# A nanobody against archaeal elongation factor 1-beta

Target, elongation factor 1-beta from Archaea: MCVQSVVLRDHKGGMIMGDVAVHVRIMPESTDVDMNAVLEKVKEILGDKLKNAEIKPFVFGLKVVEAIFVVPDEEGVLDQEVEKLSKINGIQNVEVLEVSLV

Starting nanobody: QVQLQESGGGTVQPGGSLKLSCSAAPELYSRIDMMGWFRQAPGQEREFVAGIRIGAGNTYYADSVKGRFTISRDNAMNAVYLQMNSVKAEDTAVYYCAAVLNLRRRGSDGEVDYWGQGTQVTVSS

Here is the predicted structure of the unmutated complex.
Amino acid sequence: MCVQSVVLRDHKGGMIMGDVAVHVRIMPESTDVDMNAVLEKVKEILGDKLKNAEIKPFVFGLKVVEAIFVVPDEEGVLDQEVEKLSKINGIQNVEVLEVSLV
Amino acid sequence: QVQLQESGGGTVQPGGSLKLSCSAAPELYSRIDMMGWFRQAPGQEREFVAGIRIGAGNTYYADSVKGRFTISRDNAMNAVYLQMNSVKAEDTAVYYCAAVLNLRRRGSDGEVDYWGQGTQVTVSS
């Protein structure tokens, strides 16, 4: 039993387990949203957390941004980043496609 | 075998309203990730109108219809609807129901898996 490691790890209920890689699909609200502008905003919001991002075709003639970013595996951190991305002008929603331990 | 069946087309006055329906066979509907509407006017390419994620309910619109048309779904009836309000002459077209299965596999290729036969909407005074 390692009670000291819990105290030393800012009271998160145990050991910090490292990072997660998050793969998201960022969905525009309409076909006319400037996805290049969205991509630049994604880079700004995520900064060094961002590992890959690109504009991809999607069904129905929509375009999406797919991005992979890495955050600490800590309560609420992933959700906070997704919330920021969902607030980008012209975005309907952000879909989390995969979460992987790294 | 009928996969997608549209109904509700007809003639409507400018500024009026019309509601289109598209039903899917139950076994197909359970596999659909996204449904929507396209339209095609004579001499023009088929264009996207509106779409909906069947599970989550998120909706997506062509800019030309945003604020005037509303897409919705009724999972109990295996159907989606297009409420067309404030219609204009340029809304005259054949409207096609479209369905996409397995978006995870198909999200990058953009192709529709099933099309309906189409229903005519005519906006005229």

The site spans target strand residues R25, M27, P28, P57–V59, L62, Q92, N93, E95 and L97, along with loop residues E29–D32 and F60. Numbering is sequential along each chain, with no antibody scheme, and every mutation is in the nanobody.

All structures and outcomes here are computed predictions, not measurements. Each trial is compared with the baseline, the best design up to that point.

## The CDRs and the target's strands

Trial 1. What does M34L/L103R/R106Y do across CDR1 and CDR3?

Prediction: A loss. L34 extends its reach from target F60 to F58 and V59, and Y106 also meets that pair. However, R103 gives up the leucine's hold on them, and hydrogen bonds from binder Y60 to target N93 and binder Y61 to target T31 disappear. Putting a charge beside a nonpolar patch may be the cost, though no mutation is isolated.

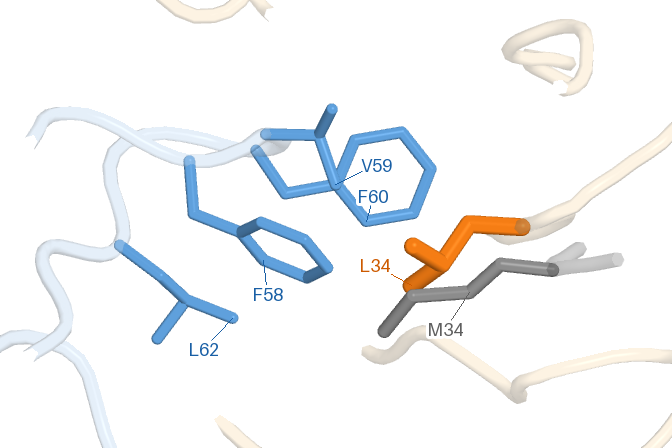
M34L beside target F58, V59, F60 and L62, with the old side chain gray, the new one orange and target residues blue. Only one of the repeated predictions is pictured each time, with dashes for its possible hydrogen bonds; the text counts only contacts that most of the models share.

Trial 2. How does Y60W fare in CDR2?

Prediction: About even, so the baseline stays. The tyrosine lies against target M27, L62 and Q92 and hydrogen-bonds to target N93. Tryptophan shifts the pose, meeting target S30, T31, F60 and L62 and bonding to the F60 backbone. The new contacts seem to offset the old, including a lost salt bridge between binder R53 and target E95.

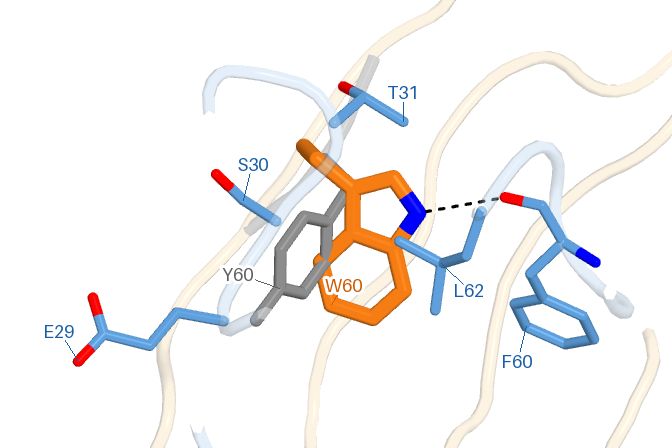
Y60W near target S30, T31, F60 and L62, with the old binder laid onto the new pose.

Trial 3. What comes of N58H/L103V, in CDR2 and CDR3?

Prediction: A gain, and both mutations enter the baseline. H58 keeps the asparagine's contact with target N93 and adds a hydrogen bond to it. V103, though smaller than leucine, still rests on target F58 and V59. Either the polar bond or the more compact fit could be responsible.

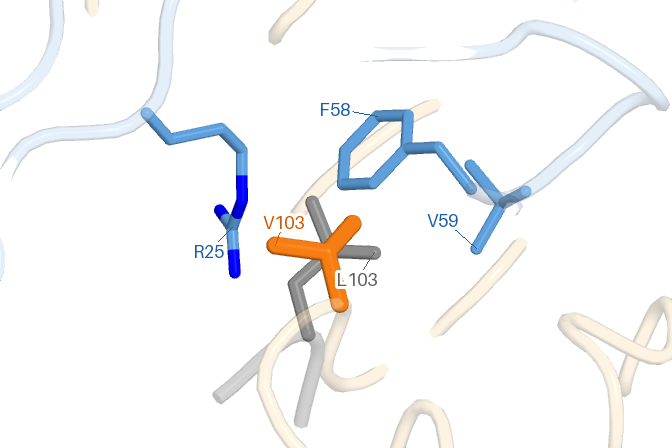
L103V with target R25, F58 and V59.

Trial 4. Does T59N/A98I, in the same loops, help or hurt?

Prediction: The pair brings a loss. N59 retains the backbone hydrogen bond to target Q92 and adds another bond to that residue. I98 touches target F60 as alanine does, but binder V100 loses target V59 and binder V112 loses target F60. The bulkier isoleucine may be displacing its neighbors.

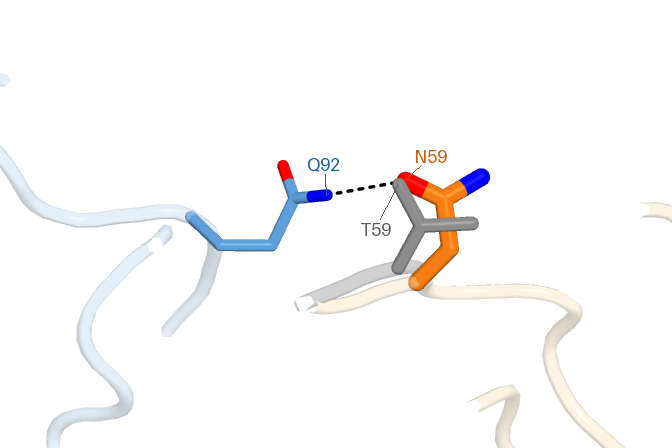
T59N next to target Q92.

## Around target F58, V59 and F60

Trial 5. What follows from G36D in CDR1?

Prediction: A large loss, with no reliable docking of the nanobody. G36 only grazes target F60. The glycine probably leaves room for that ring, whereas aspartate would push a charge into a tight, nonpolar space.

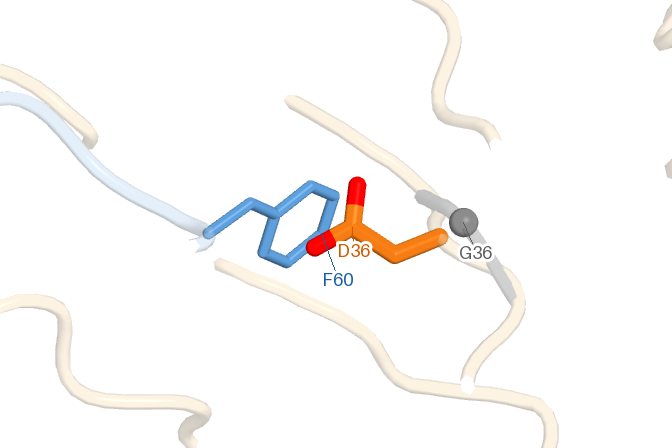
G36D at target F60, with the variant laid onto the earlier design's pose.

Trial 6. How does CDR3 respond to V103W/R106L?

Prediction: With a large loss. W103 keeps target F58 but exchanges V59 for R25 and L97. L106 finds no lasting partner, where arginine brushes target F58, and binder A98 comes away from target F60. The large ring may unseat the loop, although both mutations could contribute.

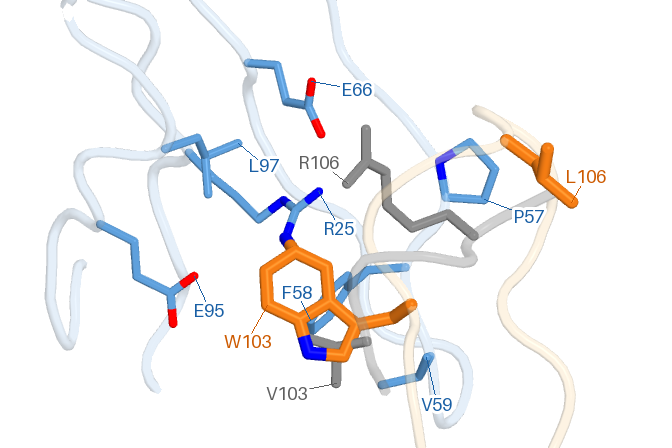
V103W/R106L near target R25, F58, V59 and L97.

Trial 7. What is the effect of R104N in CDR3?

Prediction: This is a gain, and N104 is carried forward. In the baseline, R104 makes only glancing contact with target L97, while the asparagine hydrogen-bonds to target R25. A short, neutral amide plausibly suits a spot near a positive target residue better than another arginine does.

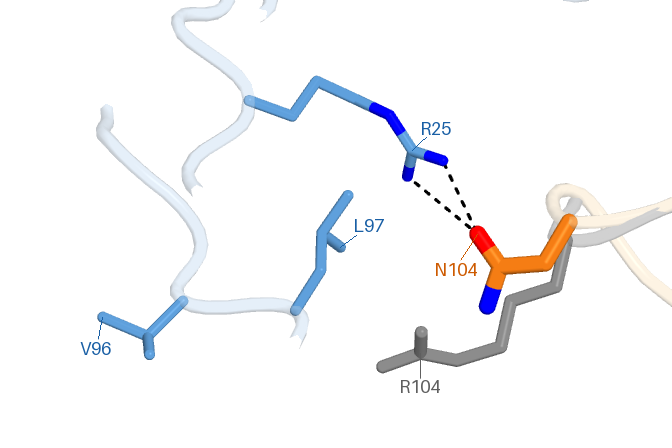
R104N with target R25, V96 and L97.

Trial 8. Where does G51L/Y60R/A98T, in CDR2 and CDR3, leave the design?

Prediction: At a large loss, without a dependable model of the complex. Binder G51 and A98 both border target F60, so enlarging them may crowd it. Arginine also replaces the tyrosine ring that covers target M27 and L62. The blame cannot be divided among these mutations.

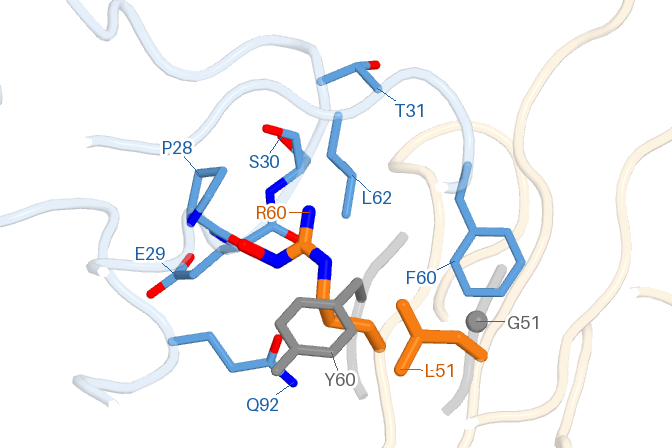
Y60R and G51L near target E29, T31, F60, L62 and Q92.

## The CDR2 and CDR3 sides of the interface

Trial 9. What happens with R53N/H58L in CDR2?

Prediction: A large loss results. N53 escapes the arginine's proximity to positive target R25, but forfeits the salt bridge to target E95. L58 touches target Q92 and N93 as histidine does, yet cannot hydrogen-bond through its side chain. Bonds from binder Y60 to target N93 and binder Y61 to target E29 also vanish, suggesting a general loosening of this polar edge.

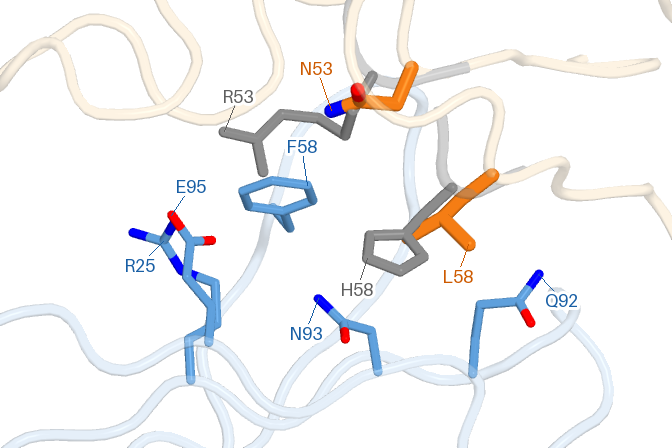
H58L and R53N with target R25, Q92, N93 and E95.

Trial 10. How does A98M perform in CDR3?

Prediction: Alone, it causes a large loss. Methionine still touches target F60, but binder V100 loses target V59, as it does in the A98I variant. Position 98 appears to need a very small side chain so that the rest of the loop can settle.

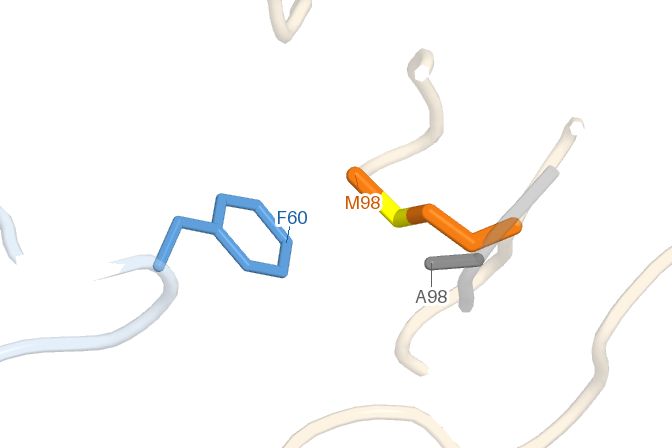
A98M beside target F60.

Trial 11. And V103Y, further along CDR3?

Prediction: The loss is large. Tyrosine keeps target F58, reaches target R25 and hydrogen-bonds to target E95, but lets go of target V59. Tryptophan abandons that same residue, which suggests that a compact fit against target F58 and V59 matters more than an extra polar bond.

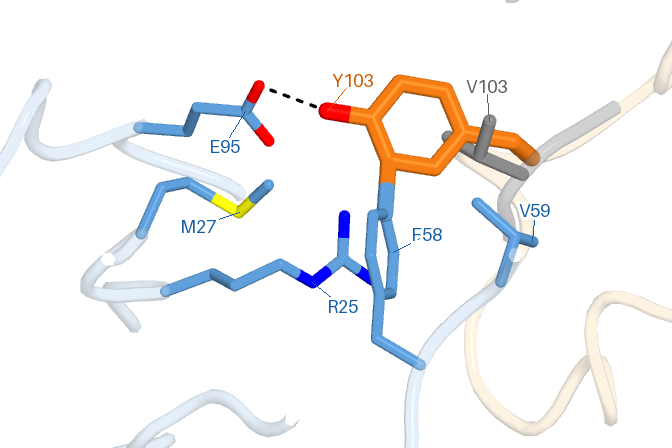
V103Y among target R25, F58, V59 and E95.

Trial 12. What does M34Q/R53D yield in CDR1 and CDR2?

Prediction: A large loss, and the binder's placement becomes uncertain. Glutamine makes the methionine site against target F60 polar, while aspartate puts a negative charge where arginine pairs with target E95. Either change could be damaging.

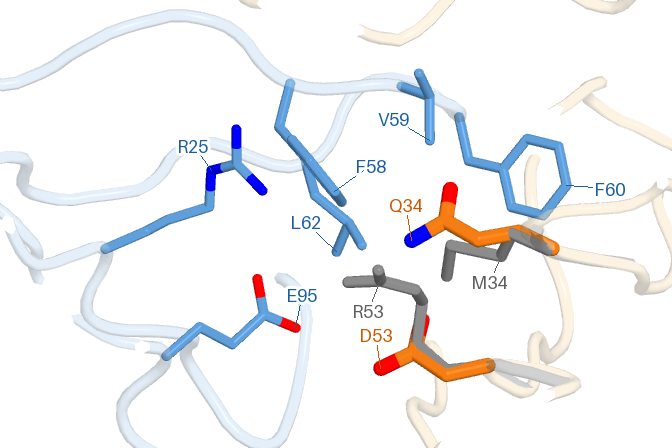
M34Q/R53D near target R25, F60 and E95, with the variant laid onto the earlier design's pose.

Trial 13. What about G51F/H58R/G110F, in CDR2 and CDR3?

Prediction: No trustworthy complex emerges, a large loss. Binder G51 just skims target F60, and binder G110 skims target V59 and F60, so there may be no room for rings at either place. Replacing the histidine that lies against target Q92 and N93 could add to the harm.

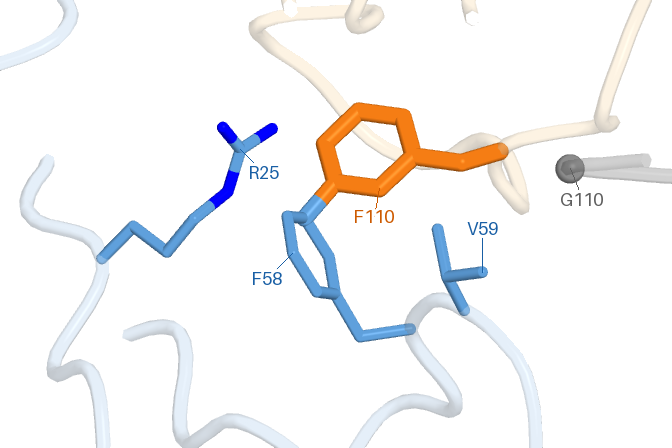
G110F with target R25, F58 and V59.

Trial 14. How does Y60M compare with the baseline in CDR2?

Prediction: It registers a loss. The pose shifts much as with tryptophan, bringing M60 against target S30, T31, F60 and L62. The tyrosine's bond to target N93 goes, as does the bridge from binder R53 to target E95. Methionine has neither tryptophan's broad ring nor its bond to the target backbone, which may be why it compensates less well.

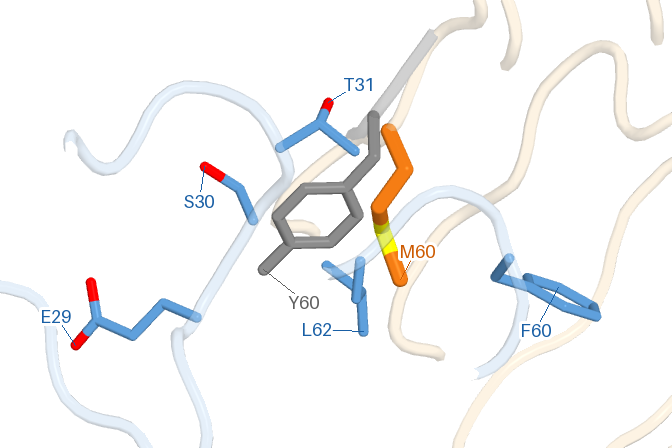
Y60M near target S30, T31, F60 and L62, with the old binder laid onto the new pose.

## Along CDR3 and CDR2

Trial 15. What does V100L/V103Q/N104M do to CDR3?

Prediction: Together they produce a large loss. L100 holds target V59 but drops F60. Neither Q103 nor M104 keeps a stable partner, so the valine's contact with target F58 and V59 and the asparagine's bond to target R25 are gone. A polar group at the nonpolar site and a nonpolar group at the polar site both look ill matched.

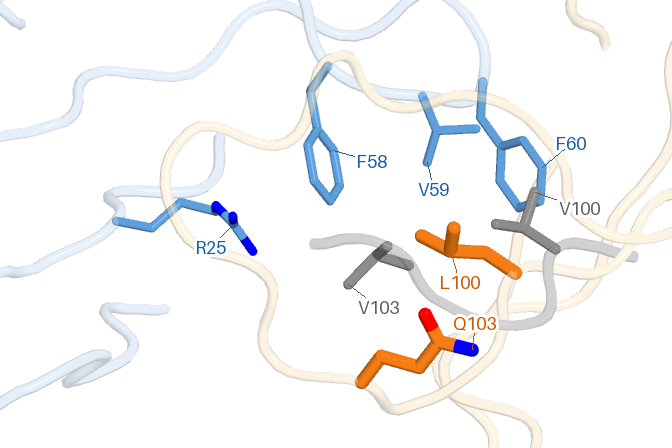
V100L and V103Q with target R25, F58, V59 and F60.

Trial 16. How does R106E/D109E/E111K play out in CDR3?

Prediction: As a gain, and all three mutations join the baseline. E109 lies against target P57 and F58, perhaps because glutamate is one carbon longer than the aspartate, which has no consistent contact. Positions 106 and 111 hold no steady target partner before or after, so contacts cannot explain any share they have in the result.

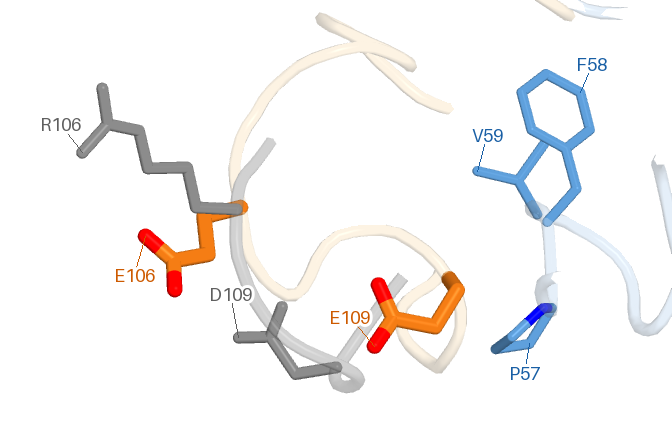
D109E and R106E near target P57, F58 and V59, with the old binder laid onto the new pose.

Trial 17. What is the outcome of R53N/T59N in CDR2?

Prediction: The design takes a loss. N59 again adds a hydrogen bond to target Q92, but N53 hardly reaches target E95, and binder A98 slips off target F60. The extra bond probably cannot make up for the missing salt bridge.

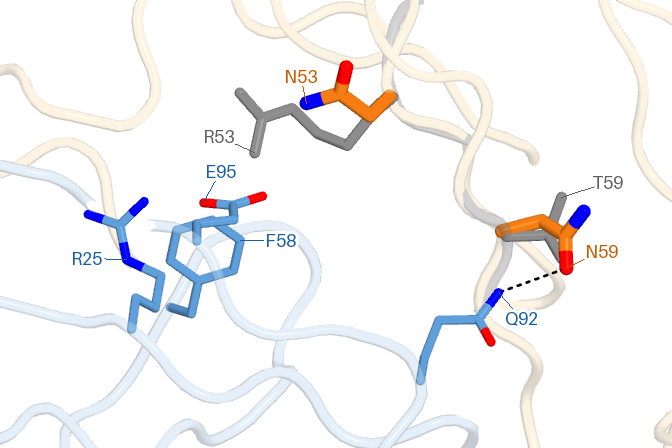
T59N and R53N with target R25, Q92 and E95.

Trial 18. What does Y60S bring to CDR2?

Prediction: A large loss. In a shifted pose, serine touches target T31 and bonds to its backbone, leaving behind the tyrosine's partners, target M27, L62, Q92 and N93. Binder R53 trades its bridge with target E95 for bonds to the target backbone. With tryptophan level, methionine behind and serine far behind, this position seems to need a broad side chain.

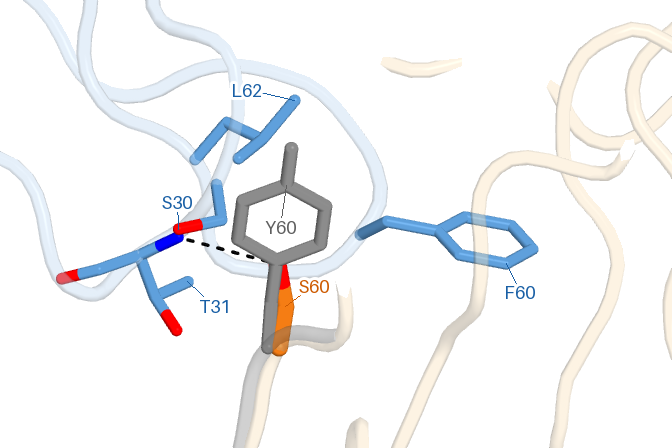
Y60S near target S30, T31, F60 and L62, with the old binder laid onto the new pose.

## What this target wants from a binder

The best design is the one from trial 16, carrying N58H/L103V/R104N/R106E/D109E/E111K. It shows a large predicted gain over the start, and its interface is modelled with confidence.

Final nanobody: QVQLQESGGGTVQPGGSLKLSCSAAPELYSRIDMMGWFRQAPGQEREFVAGIRIGAGHTYYADSVKGRFTISRDNAMNAVYLQMNSVKAEDTAVYYCAAVLNVNREGSEGKVDYWGQGTQVTVSS

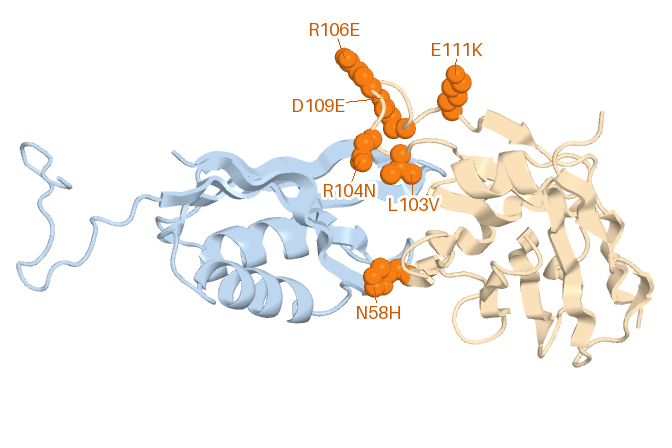
The whole final complex, with the target pale blue, the binder pale orange and side chains that differ from the start as orange spheres.

The predictions favor a close nonpolar pocket for target F60, lined by binder M34, F38, F48, A98, V100 and V112. They favor keeping binder G36 and A98 small, and probably G51 and G110 too, although those are changed only in combinations. Against target F58 and V59, a compact aliphatic residue such as binder V103 does best, with binder E109 reaching target P57 and F58 alongside it.

Around this core, the predictions favor a large aromatic at binder position 60: tyrosine covers target M27 and L62 and bonds to N93, while tryptophan does about as well in a different pose. They also favor binder R53 paired with target E95, a neutral hydrogen-bonding residue such as binder N104 near target R25, and binder H58 beside target N93. Backbone bonds from binder T59 to target Q92, and from binder Y61 to target E29 and T31, secure the edge.

The changes to avoid, by these predictions, are added bulk or charge at the small residues around target F60, aromatic or polar side chains at binder 103, a smaller residue at binder 60, and loss of the arginine at binder 53. An extra hydrogen bond is no assurance of a predicted gain when it costs the nonpolar fit or the salt bridge.